# Nanobody variants against the toxin RelE

Target, the addiction module toxin RelE from Actinomycetota: MSGHFVVGFLNRDVEKEYQKLDGSQRRLVRIAVAKLKTRADEIGTPLHGELAGCKKIKWRNAGLRMVFGIREDGTVEIAEIVAIGRRDRSEVYKTAAERLSKRPAMVEYDGALR

Starting nanobody, numbered sequentially along its chain: QVQLQESGGGLVQPGGSLRLSCAASGGTYYFSRMSWVRQAPGEGREWVSSITWGRGSTFYADSVKGRFTIARDNVKNTLYLLMDSLKSDDTAVYYCAKSDSGKRRAPYQHWGQGTQVTVSS

Backbone model:
Amino acid sequence: MSGHFVVGFLNRDVEKEYQKLDGSQRRLVRIAVAKLKTRADEIGTPLHGELAGCKKIKWRNAGLRMVFGIREDGTVEIAEIVAIGRRDRSEVYKTAAERLSKRPAMVEYDGALR
Amino acid sequence: QVQLQESGGGLVQPGGSLRLSCAASGGTYYFSRMSWVRQAPGEGREWVSSITWGRGSTFYADSVKGRFTIARDNVKNTLYLLMDSLKSDDTAVYYCAKSDSGKRRAPYQHWGQGTQVTVSS
């Protein structure tokens, strides 16, 4: 029994992180993307704190980590990649948290709900 | 930790309007689904409306469509429910709830204390 997810990047910065990977690292990410398309709700390790609701996939031997989350857009579920990093330190998680703290420019509350 | 605090409830006549607020703090919200859930006396909890925080997609129970509007303010980190054309059947305690996942059926991990809405003549 498998789900159906569209997989995408949060923004252009994540895409650039992907493009900077070497060929073997990009292959690891492509394999994970294929799994996310059907199993995003089943794979990855949950994150906590500032990144509660996100998950990670870690490739220990390649020194590579990927942070993603799941959102819904109408009837479509989207596995959205938030950060990709090559380091073993918390830099990838700090980057993910900073990206997710930014307000979407097109969605603002106004006074119309008075 | 995530904290949710509702306000804006009160007593209103049928046909009236109220705006509920839910001040949220702690956690990250981009992937979150936030919801209003109500509970009338002696009844189970009833889902009212949801919004996905990041993209702002909205969903409504059939019983409130066209009358209620859910919205959020990313600057104040506040969820709203604008209730118009209120009926006696809308009398309930209204709770703000947060799921860390945007999946429609994911459980809510965080709840507010509730705010009472009473619609009576």

All structures and binding effects described here are computed, and none has been measured.

## Candidate 1: Tyr30→Asn

Problem: The starting nanobody is the first template, the design to beat. What happens when its CDR1 residue Tyr30 becomes asparagine?

Solution: Predicted affinity is far lower. Tyr30 rests against target Leu10, Arg71, Glu80 and Leu100 and hydrogen-bonds to Glu80. Asparagine is probably too small to fill that space, though the candidate cannot be placed reliably on the target.

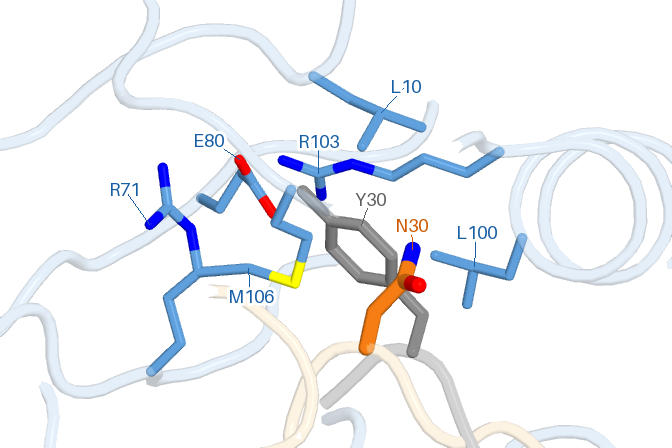
Tyr30→Asn, with the old side chain gray, the new one orange and target residues, including Leu10, Arg71 and Glu80, blue. Dashes in these pictures mark polar contacts in a single prediction; the text goes by what most predictions agree on, which may be fewer bonds.

## Candidate 2: Gly54→Ser

Problem: How does serine compare with Gly54 in the binder's CDR2?

Solution: The change is predicted to be harmless but no better, so the template stays. Glycine has no stable target contact, and serine only grazes target Arg71, Glu72 and Pro104. Binder Arg55 gains a salt bridge to target Asp73, while binder Asp100 leaves target Ala52.

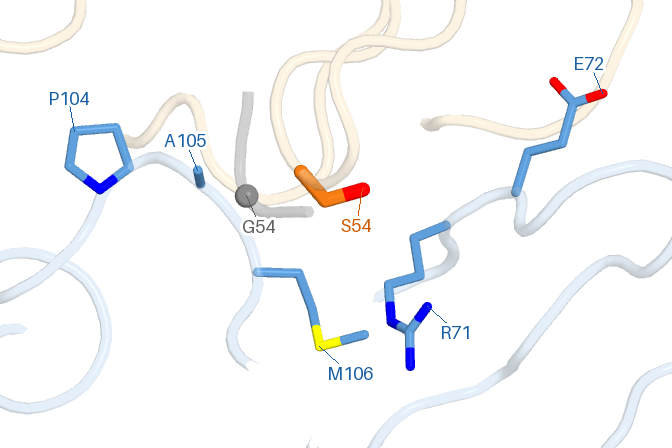
Gly54→Ser beside target Arg71, Glu72 and Pro104.

## Candidate 3: Arg55→Ser

Problem: What does shortening the binder's CDR2 Arg55 to serine do?

Solution: The modelled interaction gets much stronger, and this candidate becomes the template. Arginine forms a salt bridge with target Glu80 but lies against the similarly charged target Arg71. Serine instead hydrogen-bonds to the backbone of target Glu72 and touches Asp73.

Its neighbours gain hydrogen bonds too: binder Thr52 to the target's Glu72 backbone, and binder Ser57 to target Asp73 and the Gly74 backbone. A small hydroxyl side chain probably relieves repulsion and lets the loop settle.

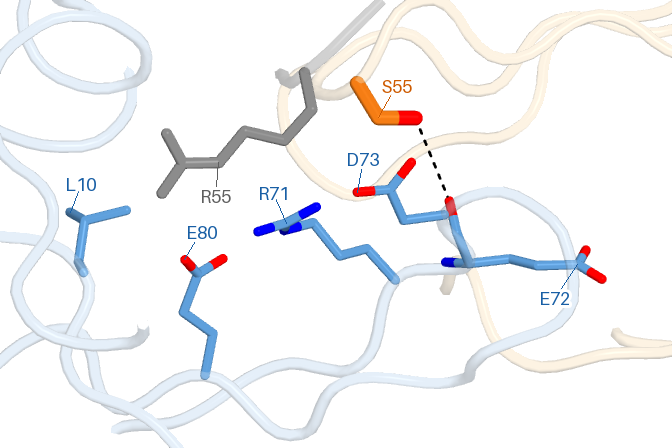
Arg55→Ser with target Arg71, Glu72, Asp73 and Glu80.

## Candidate 4: Gly54→Met

Problem: With Ser55 in place, how does methionine fare at binder position 54?

Solution: It scores far below the template. Like glycine, methionine finds no lasting partner, and binder Thr52, Ser55 and Ser57 each lose a hydrogen bond. Since serine is tolerated on the earlier template, bulk may be what disturbs the loop.

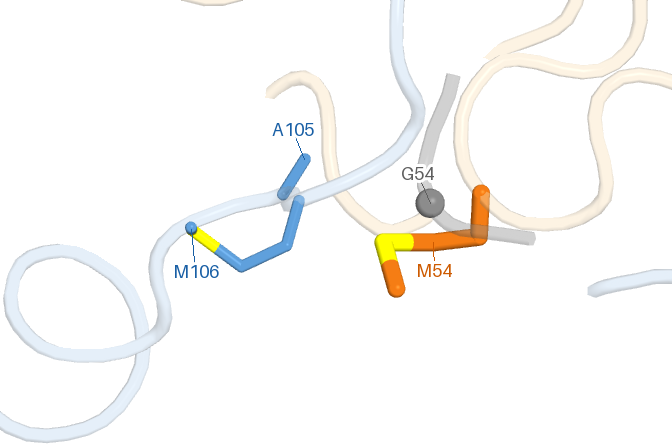
Gly54→Met near target Ala105 and Met106.

## Candidate 5: Phe31→Tyr

Problem: What follows from adding a hydroxyl to Phe31 in the binder's CDR1?

Solution: The candidate is a far poorer predicted binder. Phe31 nestles among target Cys54, Gly69, Ile70, Arg71, Glu80, Val82 and Leu100. This largely nonpolar pocket may lack room or a partner for a hydroxyl, but there is no trustworthy pose to check.

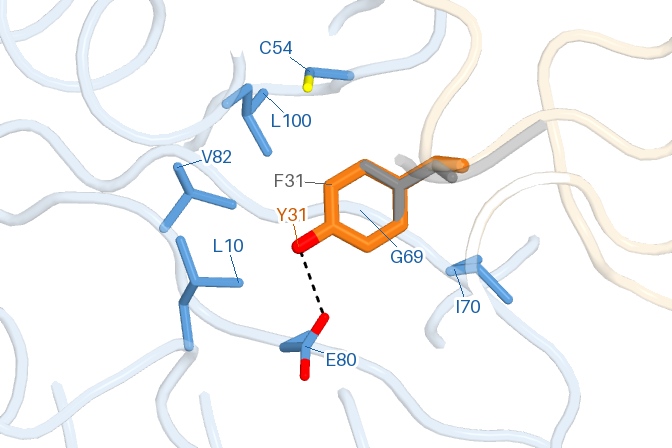
Phe31→Tyr among target Cys54, Ile70, Val82 and Leu100.

## Candidate 6: Gly102→Ser

Problem: How does the binder respond to serine in place of CDR3 Gly102?

Solution: Predicted affinity is lower. Glycine pairs backbone to backbone with target Ile70. Serine also bonds to that backbone, but binder Arg104 loses its salt bridge to target Glu72, and binder Ser57 and Lys103 lose contacts. A side chain here may displace its neighbours.

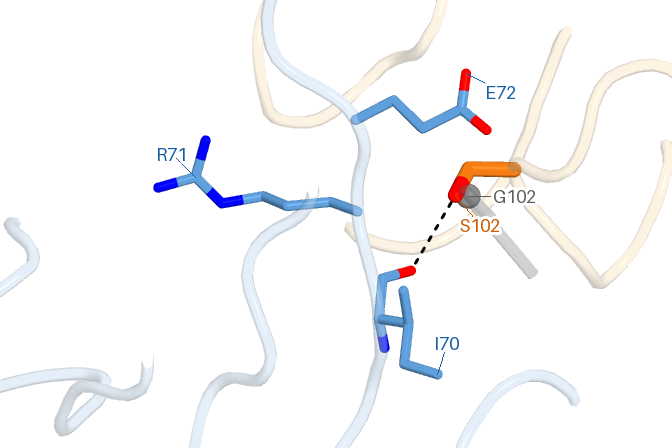
Gly102→Ser with target Ile70, Arg71 and Glu72.

## Candidate 7: Arg104→Asn

Problem: What if the binder's CDR3 Arg104 becomes a neutral asparagine?

Solution: The modelled interaction gets much weaker. Arginine lies along target Glu72 and Glu77, forming a salt bridge to Glu72 and a hydrogen bond to the Thr75 backbone. Asparagine bonds to these glutamates only through its own backbone, suggesting that charge and reach matter.

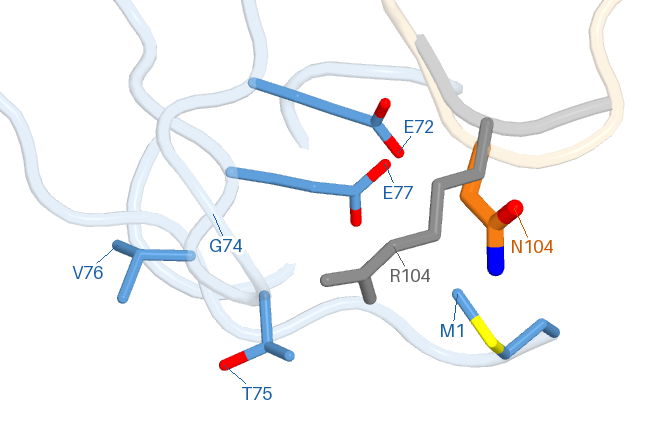
Arg104→Asn beside target Glu72, Thr75 and Glu77.

## Candidate 8: Arg104→Glu

Problem: What does reversing the charge at binder position 104 do?

Solution: The change is predicted to be very harmful. Glutamate keeps none of arginine's contacts, and binder Gly102 loses its backbone bond to target Ile70. Repulsion from target Glu72 and Glu77 is a likely contributor.

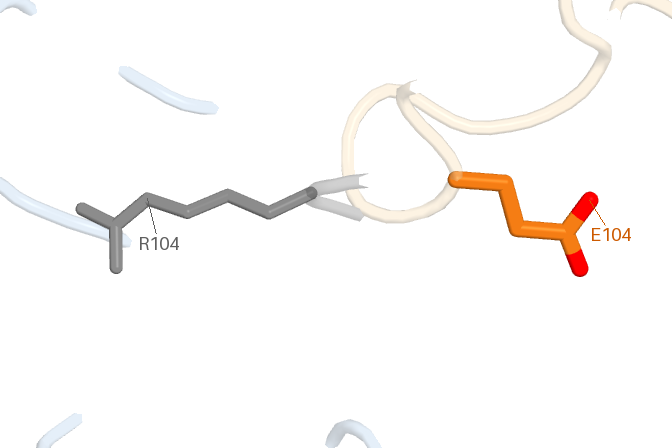
Arg104→Glu, with the old binder laid onto the new pose and no target residue near enough to draw.

## Candidate 9: Tyr30→Asn

Problem: How does asparagine at binder position 30 fare now that the template carries Ser55?

Solution: It again scores far below the template. Here Tyr30 hydrogen-bonds to both target Arg71 and Glu80, while the asparagine version has no dependable placement. The added CDR2 bonds apparently cannot make up for the tyrosine.

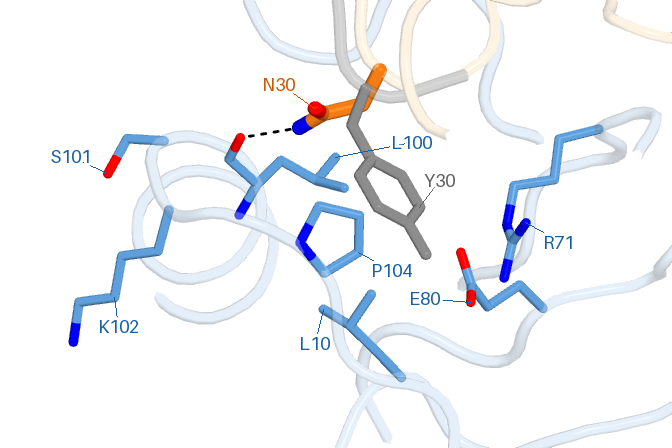
Tyr30→Asn with target Leu10, Arg71, Glu80 and Leu100.

## Candidate 10: Ser55→Gly

Problem: What happens when binder Ser55 is reduced to glycine?

Solution: Predicted affinity is much lower. Serine's bond to the target's Glu72 backbone gives way to glancing contact, and binder Thr28, Ser57 and Gly102 each lose a hydrogen bond. Serine's advantage therefore seems to go beyond removing arginine's charge.

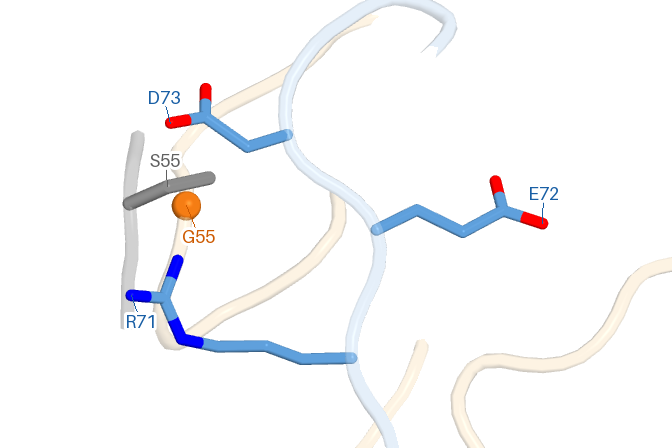
Ser55→Gly near target Arg71, Glu72 and Asp73.

## Candidate 11: Ser55→Ala

Problem: How does alanine, close to serine in size, perform at binder position 55?

Solution: It makes a much poorer predicted binder. Alanine merely brushes target Glu72, Asp73 and Met106. Serine's hydrogen bond is gone, along with bonds from binder Thr28, Thr52 and Ser57. Together with glycine, this points to the hydroxyl as the useful feature.

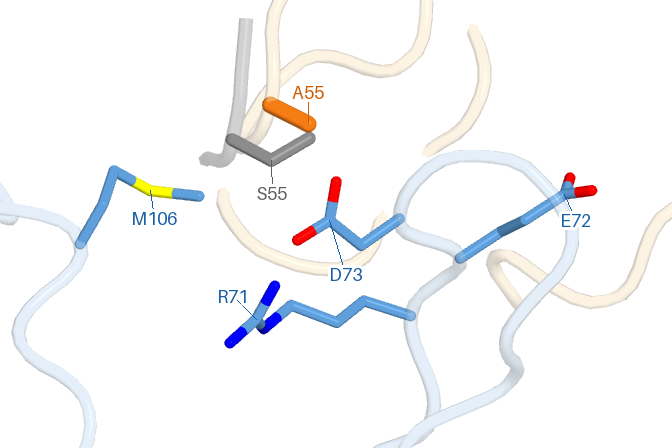
Ser55→Ala beside target Glu72, Asp73 and Met106.

## Candidate 12: Arg104→Pro

Problem: What is the effect of proline in place of binder Arg104?

Solution: The modelled interaction becomes far weaker. Proline scarcely reaches target Glu72. It has neither the charge for arginine's salt bridge nor a backbone NH to offer target Glu77, which plausibly explains the drop.

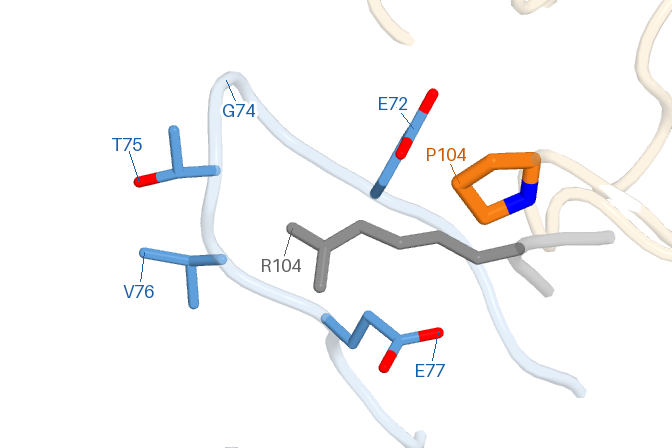
Arg104→Pro with target Glu72, Thr75 and Glu77.

## Candidate 13: Thr52→His

Problem: How does histidine compare with Thr52 in the binder's CDR2?

Solution: It scores far below the template. Threonine hydrogen-bonds to the backbone of target Glu72, and histidine still touches and bonds to that residue. However, binder Lys103 leaves target Ile70, and binder Arg104 loses contacts with target Glu77. The larger ring may unsettle CDR3.

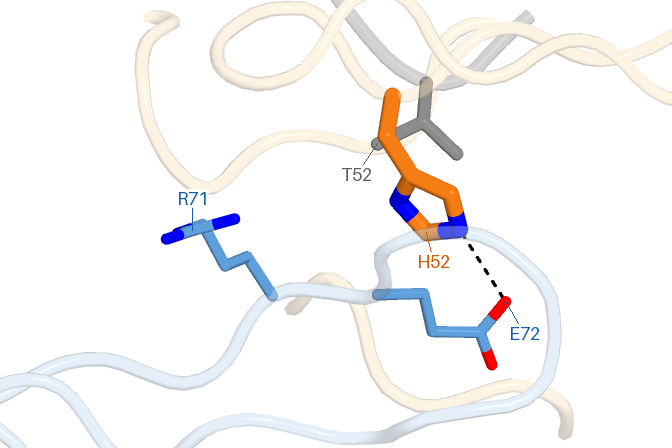
Thr52→His next to target Arg71 and Glu72.

## Candidate 14: Phe59→Tyr

Problem: What follows from adding a hydroxyl to Phe59 in the binder's CDR2?

Solution: Predicted affinity is higher, and the template now carries Tyr59 alongside Ser55. Phenylalanine leans on target Glu72, whereas tyrosine hydrogen-bonds to the target's Gly74 backbone. Binder framework Ala71 also gains contact with target Tyr109. The hydroxyl probably helps because a polar partner lies within reach.

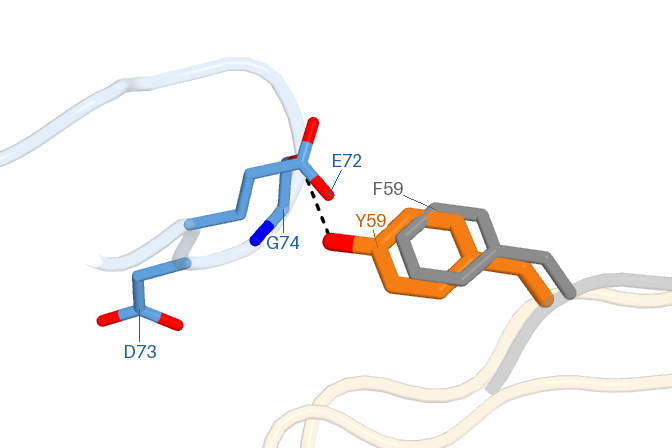
Phe59→Tyr with target Glu72, Asp73 and Gly74.

## Candidate 15: Ser57→Arg

Problem: Binder Ser57, in CDR2, sits by target Asp73. What does arginine do there?

Solution: The change is predicted to be strongly harmful. Serine hydrogen-bonds to target Asp73 and the Gly74 backbone, while arginine only rests against Gly74. It seems too long to pair with the nearby acid, and new CDR3 contacts do not compensate.

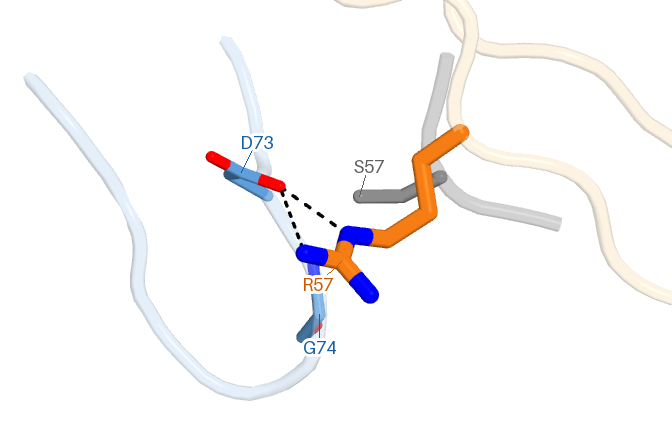
Ser57→Arg beside target Asp73 and Gly74.

## Candidate 16: Gly102→Ser

Problem: How does serine at binder position 102 fare on the Tyr59 template?

Solution: Predicted affinity is far lower. The binder shifts, trading its backbone pairing with target Ile70 for contact with Arg71 and a bond to the Glu72 backbone. Binder Lys103 gains salt bridges to target Asp41 and Glu77, but the close fit that glycine allows appears to matter more.

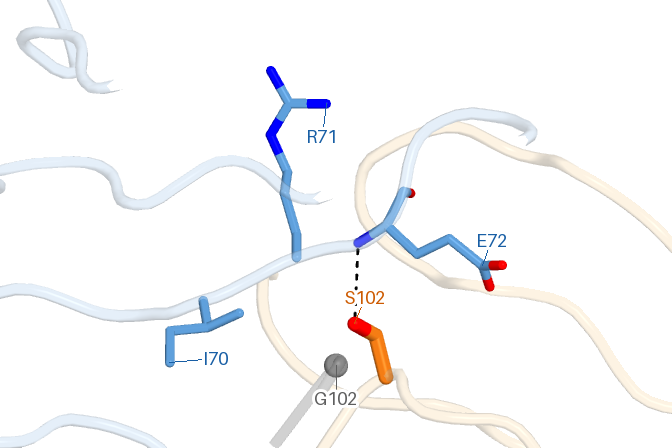
Gly102→Ser near target Ile70, Arg71 and Glu72.

## Candidate 17: Tyr30→Arg

Problem: What happens when arginine replaces binder Tyr30, next to target Glu80?

Solution: The candidate is a far poorer predicted binder. Arginine keeps much of tyrosine's packing and forms a salt bridge with target Glu80, but brings positive charge close to target Arg71. Binder Ser57 also lets go of target Asp73. Repulsion and lost contacts probably outweigh the new bridge.

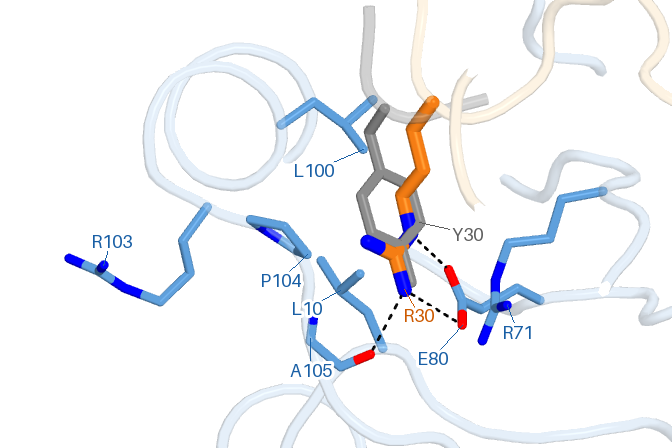
Tyr30→Arg among target Leu10, Arg71, Glu80 and Leu100.

## Candidate 18: Arg104→Pro

Problem: With Tyr59 present, what does proline do at binder position 104?

Solution: The modelled interaction again gets much weaker. In this template arginine forms salt bridges with both target Glu72 and Glu77. Proline makes no lasting contact, and binder Gly102 loses its bond to target Ile70, suggesting that Arg104 helps hold CDR3 in place.

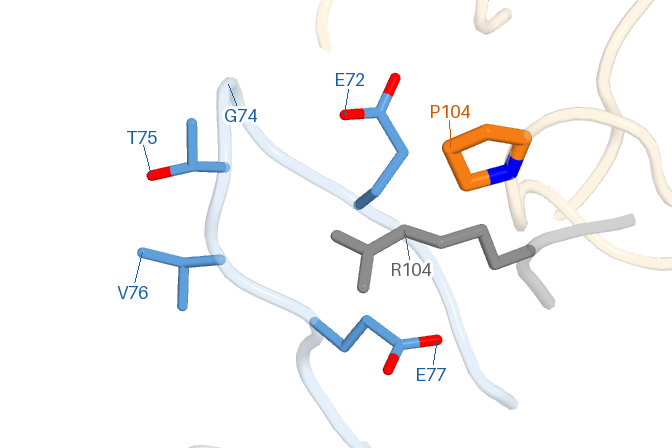
Arg104→Pro beside target Glu72, Thr75 and Glu77.

## The best design: Arg55→Ser with Phe59→Tyr

Candidate 14 is the best overall and scores far above the starting nanobody, with moderate confidence in its predicted interface.

Final sequence: QVQLQESGGGLVQPGGSLRLSCAASGGTYYFSRMSWVRQAPGEGREWVSSITWGSGSTYYADSVKGRFTIARDNVKNTLYLLMDSLKSDDTAVYYCAKSDSGKRRAPYQHWGQGTQVTVSS

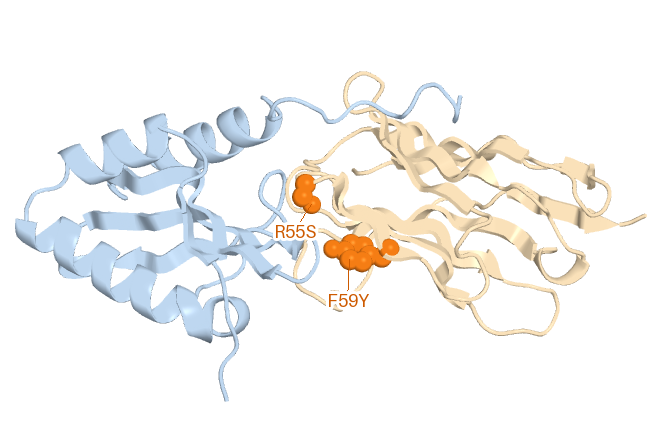
The whole final complex, with the target pale blue, the binder pale orange and the changed side chains, Ser55 and Tyr59, as orange spheres.

## What this target wants from a binder

In CDR1, the predictions favor two aromatic anchors: Tyr30, which combines packing with hydrogen bonds to target Arg71 and Glu80, and Phe31, whose plain ring fills a largely nonpolar pocket.

In CDR2, they favor hydroxyl groups facing the target's Glu72 to Gly74 stretch, supplied by Ser55, Ser57 and Tyr59, with threonine at binder position 52 and a small residue at 54. In CDR3, they favor Gly102 for backbone pairing with target Ile70 and a long, positive Arg104 for target Glu72 and Glu77.

The predictions argue against bulk at binder positions 52 and 54, a hydroxyl on Phe31, even a serine side chain at 102, and giving up Tyr30, Ser55 or Arg104. They also disfavor arginine at 30, 55 and 57: a nearby target acid seems insufficient when the side chain crowds target Arg71 or displaces close hydrogen bonds.